The starting design is a nanobody (VHH) of 125 residues, modelled against a leucine-rich repeat domain-containing protein from an unclassified Paenibacillus. The target sequence may represent just one domain of that protein.

Target sequence: MNKNDDESLTKEDLESLTDVFLSGKGIKSLQGLEYAVNVTTLDLSRNPINDLSPLAGLIKLRRLEAADNNIKDLAPVSKTTGLG

Starting design: QVQLVESGGGLVQAGGSLRLSCAASGRSLDTYAIGWFRQAPGKEREFVAAIRWSSGRTYYADSVKGRFTISRDNAKNTVYLQMNSLKPEDTAVYYCAAINILLGRSRDPSSVDYWGQGTQVTVSS

Backbone model:
């Protein structure tokens, strides 16, 4: 099988996202999502996430669904108005 | 859940053109690449082309580069594959595919979250 690494996820790809739906996808880490600076809606429900620190700088984030994770500290998203 | 419906396949002479459409419905496509795989009789599905929905970044298999163009219409949630300079070896069933770019690669059929039902393209010599 021929592999081609021109498909690498770039900072530009992440910057282009506004609505992100990742419910129930087995996600443990949000590393890299700090580059999704234009995201307004983010659904991370039903994942084994425990660290929301990559979301701290996402100032456009208005709706966050984070139910059914392993999160202990909501401080990184304390300014998000649509927290669920 | 994303549903994908292909159209535009048919019979065409070598050197001719066809345009395939893939209408996507369901939730937001922001995290998806939408693209095309094809399968000739007795062969595995092979990648043809994909477009990352939110960024518009495009990818092509070497065998179609310069002849095929993938594009999108955001308002209609539709991806188009313009196929020019068709050859008999392009004969295949063409499948629309959706891949979550945060979770997988668009060139890898095992990464496909959603498949269309396929549309036949036949290129006669």
């Amino acid at each position: 099988m021929n592999k081609n690494d021109d498909e690498s996820l770039t900072k530009e790809d992440l910057e282009s996202l506004t609505d992100v739906f990742l419910s129930g996808k087995g996600i443990k880490s949000l590393q890299g999502l700090e580059y999704a600076v234009n995201v307004t809606t983010l659904d991370l429900s039903r994942n084994p996430i425990n660290d929301l620190s990559p979301l701290a700088g996402l100032i456009k984030l208005r709706r966050l669904e984070a139910a059914d994770n392993n999160i202990k500290d909501l401080a990184p998203v304390s300014k998000t108005t649509g927290l669920g | 859940q994303v549903q994908l419906v292909e159209s535009g396949g048919g019979l065409v002479q070598a050197g001719g053109s066809l345009r395939l459409s893939c209408a996507a419905s369901g939730r937001s496509l922001d995290t998806y690449a939408i693209g095309w795989f094809r399968q000739a009789p007795g062969k595995e599905r092979e990648f043809v082309a994909a477009i990352r929905w939110s960024s518009g970044r495009t990818y092509y298999a070497d065998s179609v580069k310069g002849r095929f163009t993938i594009s999108r219409d955001n308002a209609k949630n539709t991806v188009y594959l313009q196929m020019n300079s068709l050859k008999p070896e392009d004969t295949a069933v063409y499948y629309c595919a959706a891949i979550n770019i945060l979770l997988g690669r668009s060139r890898d059929p095992s990464s496909v979250d959603y498949w269309g039902q396929g549309t036949q393209v036949t290129v006669s010599s």

All structures and binding effects here are computed by a model rather than measured. Residues are numbered sequentially along each chain, not by an antibody scheme.

All three binding loops reach the target. In CDR1, Ser28, Asp30 and Thr31 lie along the target's stretch from Thr18 to Phe21. In CDR2, Arg52 and Arg57 form salt bridges with target Asp13, while Ser54, Ser55 and Tyr59 make contacts nearby. CDR3 sets Ile101, Leu102 and Leu103 against a largely hydrophobic surface, and Ser106 and Arg107 against the acidic pair of target Asp6 and Glu7.

Each round makes one change to the parent, the best design so far.

## Round 1: Ser111Glu

Binder Ser111, in CDR3, has no lasting contact with the target. In the Ser111Glu variant, predicted recognition of the target is about equal to the parent's. The glutamate finds no partner either, so its charge probably sits too far away to matter. The parent stays.

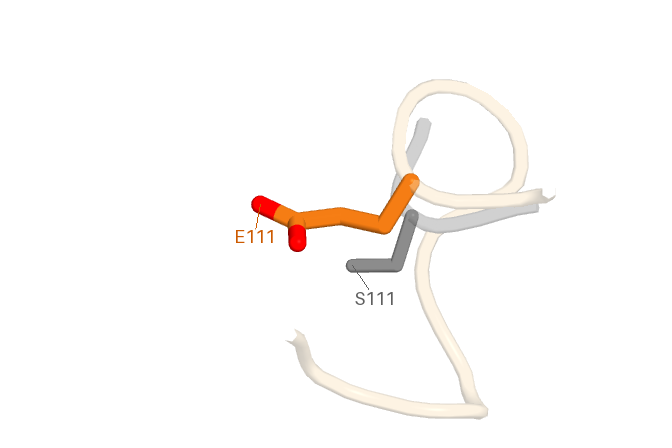
Close-up of Ser111Glu, with the old side chain gray and the new one orange; target residues, blue in these views, are too distant to be drawn. Only one of the repeated predictions is pictured each time, with dashes for its possible hydrogen bonds; a bond that most other predictions lack is treated as absent in the text.

## Round 2: Ser54Ala

Binder Ser54, in CDR2, rests against target Ser16 and hydrogen-bonds to it. When Ser54Ala is applied, binding to the target should strengthen. Alanine gives up the hydrogen bond but still lies against that serine. A hydroxyl must shed water to enter an interface, and this one may not have repaid the cost. Ala54 is carried forward.

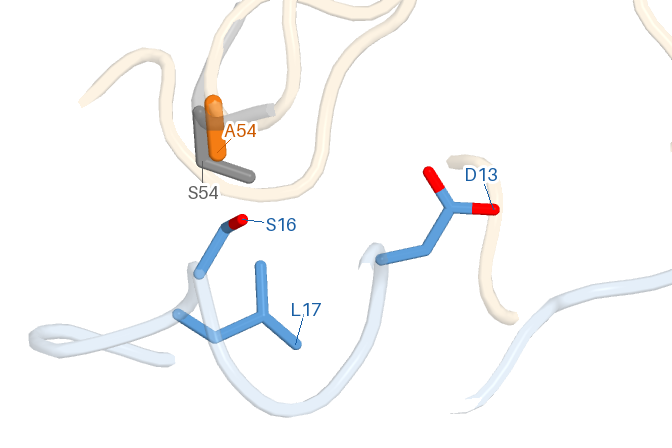
Close-up of Ser54Ala with target Asp13, Ser16 and Leu17.

## Round 3: Ser111Glu

Ser111Glu is tried again, now alongside Ala54, with the serine still clear of the target. The change has a roughly neutral influence on predicted binding. Glu111 again makes no steady contact, which suggests a position outside the interface. It is not kept.

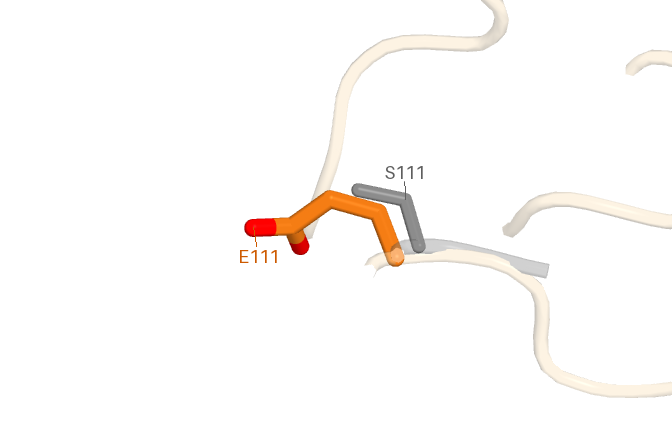
Close-up of Ser111Glu, with no target residue near enough to draw.

## Round 4: Arg107Gln

Binder Arg107, in CDR3, lies against target Glu7, forming a salt bridge and a backbone hydrogen bond with it. The modelled effect of Arg107Gln on binding is a probable wash.

Glutamine loses the salt bridge but keeps the other contacts with that glutamate and adds a hydrogen bond to target Asn4. Binder Arg105 also settles against target Glu7. These gains may offset the lost charge pair. The parent retains Arg107.

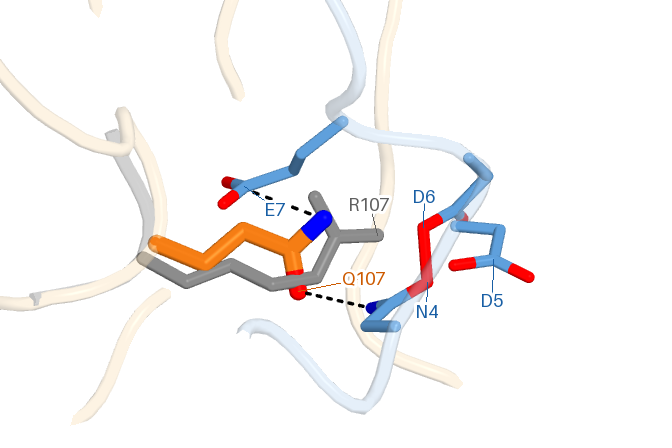
Close-up of Arg107Gln with target Asn4, Asp5, Asp6 and Glu7.

## Round 5: Leu102Phe

The binder is altered by Leu102Phe, at a CDR3 position that touches target Leu17 and Leu22. Its predicted grip on the target tightens.

The ring keeps those partners and also reaches target Leu9, Leu14 and Leu33, apparently filling a hydrophobic pocket that leucine only partly occupies. Binder Leu103 lets go of target Leu22 and Ile27. Elsewhere, binder Ser28 and Ser55 gain backbone hydrogen bonds with target Asp19 and Ser16, respectively, and a close approach of like charges between binder Asp30 and target Asp19 disappears. Phe102 joins Ala54 in the parent.

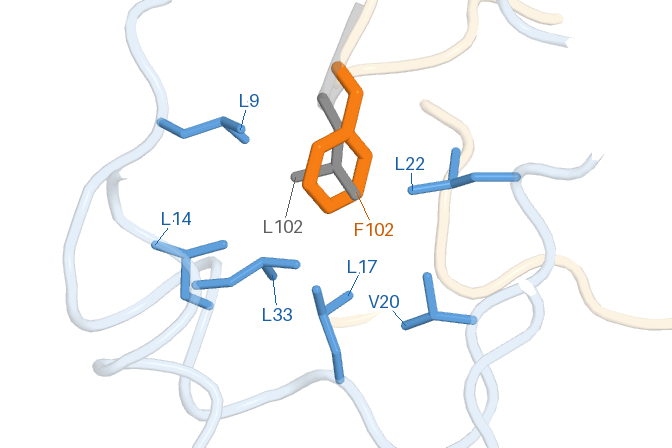
Close-up of Leu102Phe with target Leu9, Leu14, Leu17, Val20, Leu22 and Leu33.

## Round 6: Thr31Asp

Binder Thr31, in CDR1, sits against target Val20. In the Thr31Asp variant, predicted recognition is far poorer than in the parent. The model cannot place the binder reliably, so there are no new contacts to read. A carboxylate plausibly suits neither the nonpolar valine nor the negative charge of neighbouring target Asp19. Thr31 stays.

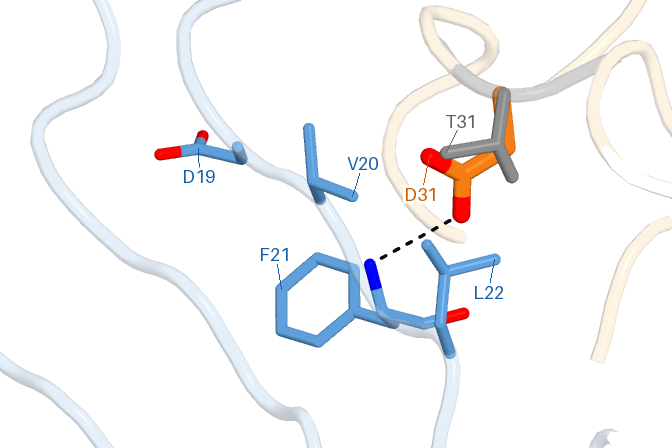
Close-up of Thr31Asp with target Asp19, Val20, Phe21 and Leu22.

## Round 7: Ile101Val

Binder Ile101, in CDR3, leans on target Leu9. With Ile101Val applied, binding should weaken. Valine still reaches the leucine, but binder Ser55 loses its backbone hydrogen bond with target Ser16. Being one carbon smaller, valine may fit less snugly and let the binder shift. The parent keeps Ile101.

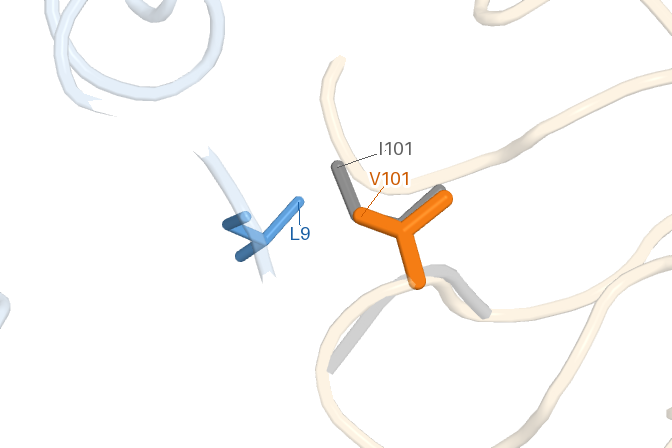
Close-up of Ile101Val with target Leu9.

## Round 8: Arg105Pro

Binder Arg105, in CDR3, only grazes target Glu7 in the current parent. Arg105Pro is predicted to disfavor binding.

Proline is just as marginal a contact, and the differences appear elsewhere. Binder Phe102 trades target Leu14 for Val20, binder Thr31 leaves that valine for the backbone of target Phe21, and binder Ser55 loses its bond with target Ser16. Binder Asp113 gains a salt bridge with target Lys25. These mixed shifts give no clear explanation, though removing a positive charge near an acidic stretch may contribute. The change is dropped.

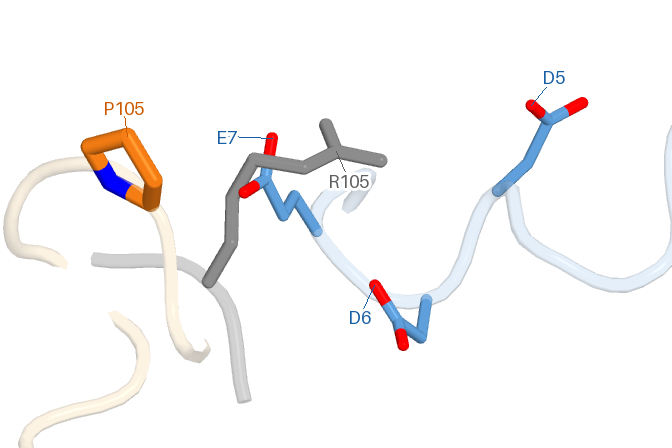
Close-up of Arg105Pro with target Asp5, Asp6 and Glu7.

## Round 9: Ser106Ile

Binder Ser106, in CDR3, hydrogen-bonds to target Glu7 through both side chain and backbone. For predicted binding, Ser106Ile is a probable improvement.

Isoleucine keeps the backbone bond and replaces the hydroxyl's bond with close packing, possibly against the glutamate's nonpolar stem. In CDR1, Ser28 and Asp30 settle against target Asp19 and Leu17, respectively. Binder Arg52 loses a bond to the backbone of target Ser8, and binder Arg107 no longer nestles against target Glu7. As at position 54, a nonpolar contact seems worth more than the serine's hydrogen bond. Ile106 enters the parent.

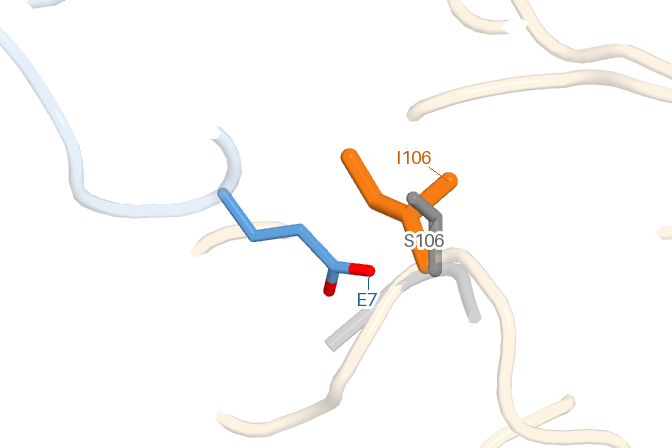
Close-up of Ser106Ile with target Glu7.

## Round 10: Arg105Asn

The binder is altered by Arg105Asn, replacing an arginine that now lies along target Glu7 and forms a salt bridge with it. Its grip is predicted to loosen.

Asparagine scarcely reaches the glutamate. Binder Ile106 and Arg107 also lose their backbone hydrogen bonds with it, and Arg107 loses its salt bridge with target Asp6. The long, positive side chain probably helps hold this whole part of CDR3 against the acidic patch. Arg105 stays.

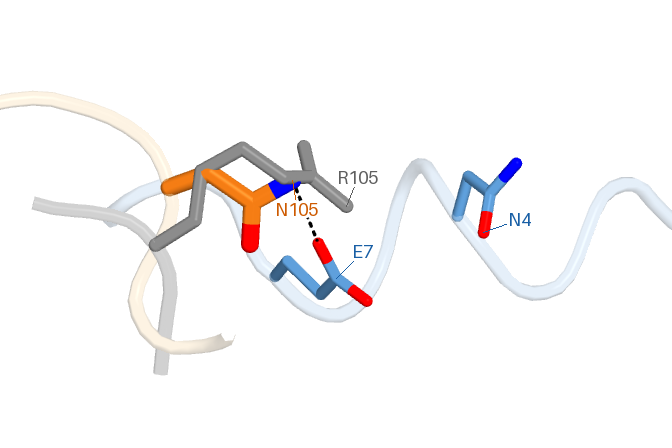
Close-up of Arg105Asn with target Asn4 and Glu7.

## Round 11: Tyr59His

Binder Tyr59, in CDR2, lies against target Asp6 and Glu7 and hydrogen-bonds to the aspartate's backbone. In the Tyr59His variant, computed recognition about matches the parent's.

The smaller ring only brushes those residues, while binder Arg107 moves back against target Glu7. Binder Thr31 trades target Val20 for the backbone of Phe21, and binder Phe102 loses touch with target Leu14. The tyrosine's contacts appear dispensable, or else are compensated. The parent is unchanged.

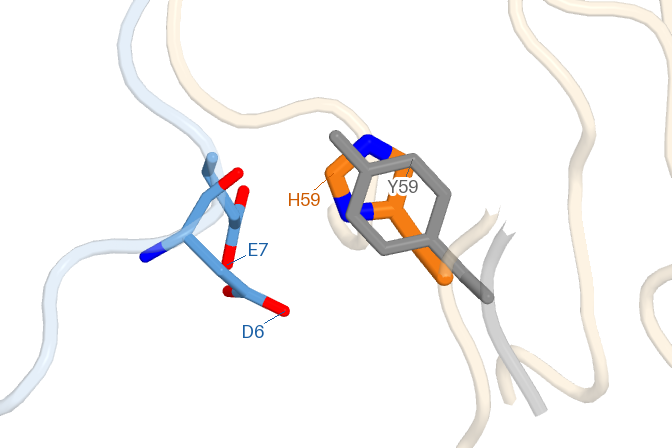
Close-up of Tyr59His with target Asp6 and Glu7.

## Round 12: Ser110Asp

Binder Ser110, in CDR3, makes no steady contact with the target. When Ser110Asp is applied, binding should persist more or less unchanged. The aspartate also stays clear of the target, so, like its neighbour at 111, it probably lies outside the interface. It is not adopted.

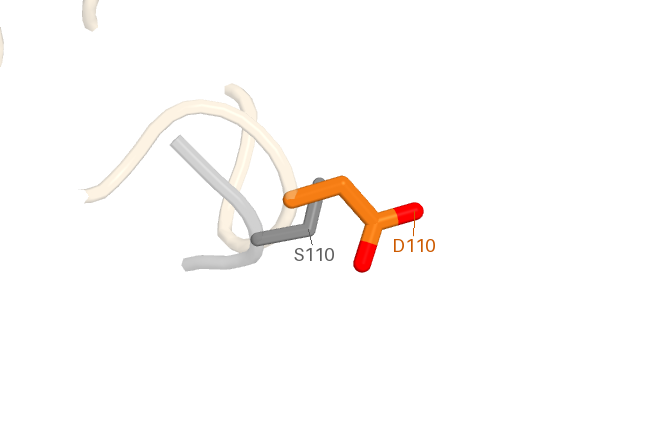
Close-up of Ser110Asp, with no target residue within drawing range.

## Round 13: Phe102Leu

Phe102Leu restores the starting residue where the binder's ring touches target Leu9, Leu14, Leu17, Leu22 and Leu33. The change strongly disfavors predicted binding.

Of those partners, leucine keeps only target Leu22. Binder Leu103 returns to target Leu22 and Ile27, evidently without making up the loss. Binder Asp30 leaves target Leu17 and again sits near the like charge of target Asp19, and binder Ser55 loses its bond with target Ser16. The reversal supports the idea that the ring both fills the pocket and seats the other loops. Phe102 stays.

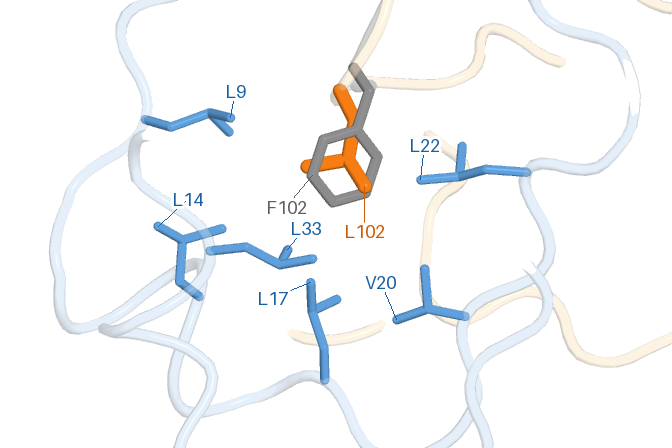
Close-up of Phe102Leu with target Leu9, Leu14, Leu17, Val20, Leu22 and Leu33.

## Round 14: Asp30Arg

Binder Asp30, in CDR1, touches target Leu17 and hydrogen-bonds to the side chain of target Thr18 and the backbone of Thr18 and Asp19. The modelled effect of Asp30Arg on binding is a probable impairment, and a large one.

Arginine makes none of these bonds and only skims target Ser16 and Leu17. Binder Ser28 loses its packing against target Asp19, and binder Ser55 its bond with target Ser16. Although the target is acidic, this spot seems to need a short hydrogen-bond acceptor, a role arginine cannot fill. The parent keeps Asp30.

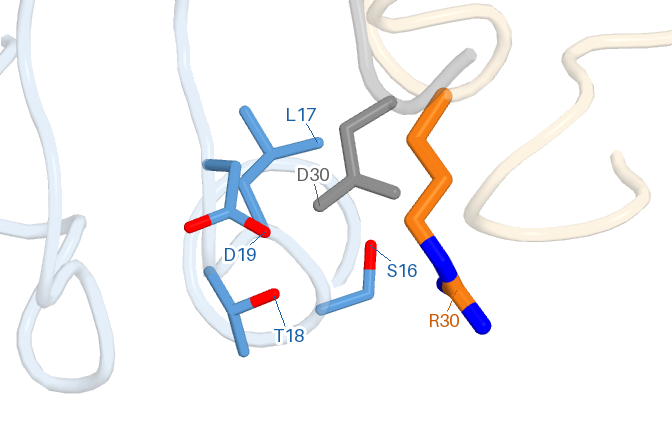
Close-up of Asp30Arg with target Ser16, Leu17, Thr18 and Asp19.

## Round 15: Arg52Glu

The binder is altered by Arg52Glu, at a CDR2 arginine that rests on target Asp13, forms a salt bridge with it and hydrogen-bonds to the backbone of target Glu7. Its predicted grip loosens sharply. No dependable binding arrangement emerges, so the cause must be inferred: reversing the charge likely turns attraction to the aspartate into repulsion. Arg52 stays.

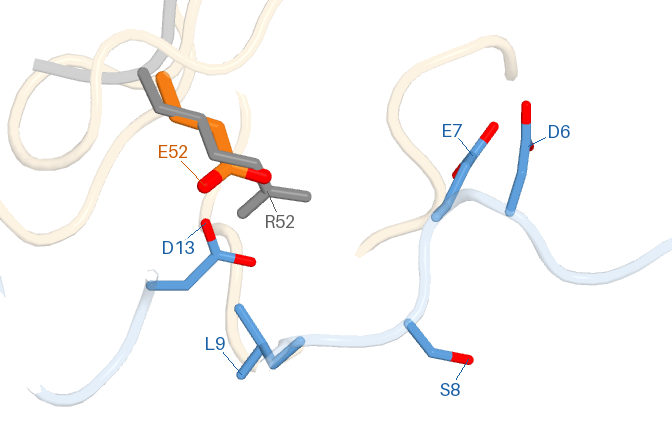
Close-up of Arg52Glu with target Asp6, Glu7, Ser8, Leu9 and Asp13.

## Round 16: Arg105Pro

Arg105Pro is tried on the parent carrying Ile106, where the arginine lies against target Glu7 in a salt bridge. In this variant, predicted recognition is poorer than in the parent.

Proline hardly meets the glutamate, and binder Tyr59 loses contact with it too. Binder Thr31 again moves from target Val20 to the backbone of Phe21. Since asparagine also fares worse here, losing arginine's reach and charge is a likelier common cause than proline's rigidity alone. The change is dropped.

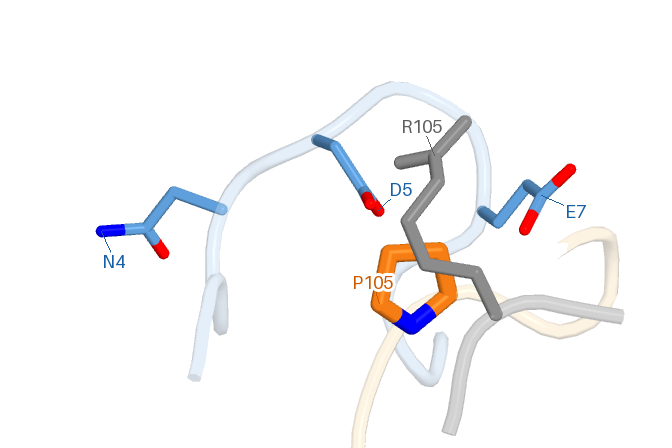
Close-up of Arg105Pro with target Asn4, Asp5 and Glu7.

## The final design

The best design carries Ser54Ala, Leu102Phe and Ser106Ile. It is predicted to bind far better than the start, although confidence in its modelled interface is only moderate.

Final sequence: QVQLVESGGGLVQAGGSLRLSCAASGRSLDTYAIGWFRQAPGKEREFVAAIRWASGRTYYADSVKGRFTISRDNAKNTVYLQMNSLKPEDTAVYYCAAINIFLGRIRDPSSVDYWGQGTQVTVSS

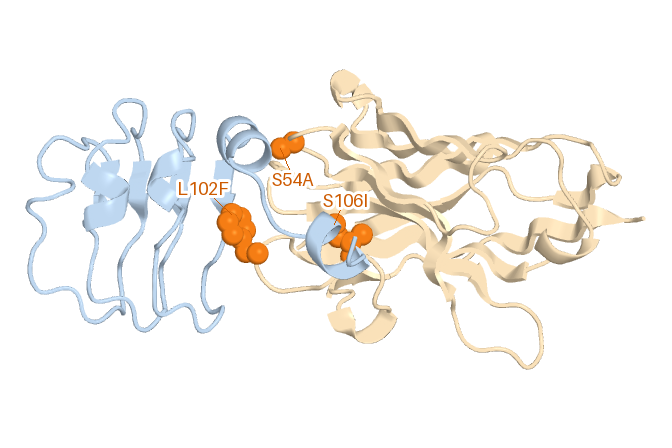
The whole final complex, with the target pale blue, the binder pale orange and the side chains that differ from the start as orange spheres.

## What this target wants

The predictions favor a large aromatic side chain at binder position 102, reaching into the pocket of target Leu9, Leu14, Leu17, Leu22 and Leu33, with isoleucine beside it at 101. They favor arginine at 52, facing target Asp13, and at 105, facing target Glu7. In CDR1 they favor aspartate at 30, bonding to the target's backbone at Thr18 and Asp19, and threonine over aspartate at 31, against target Val20. At 54 and 106, alanine and isoleucine respectively do better than a hydrogen-bonding serine.

Binder Arg57 also pairs with target Asp13, but is untested. Glutamine at 107, histidine at 59 and acidic residues at 110 or 111 make little predicted difference.

The changes to avoid, by these predictions, are smaller side chains at 101 or 102, negative charge at 31 or 52, arginine at 30, and proline or asparagine at 105. Charge is best matched to each local partner rather than to the target's overall acidity.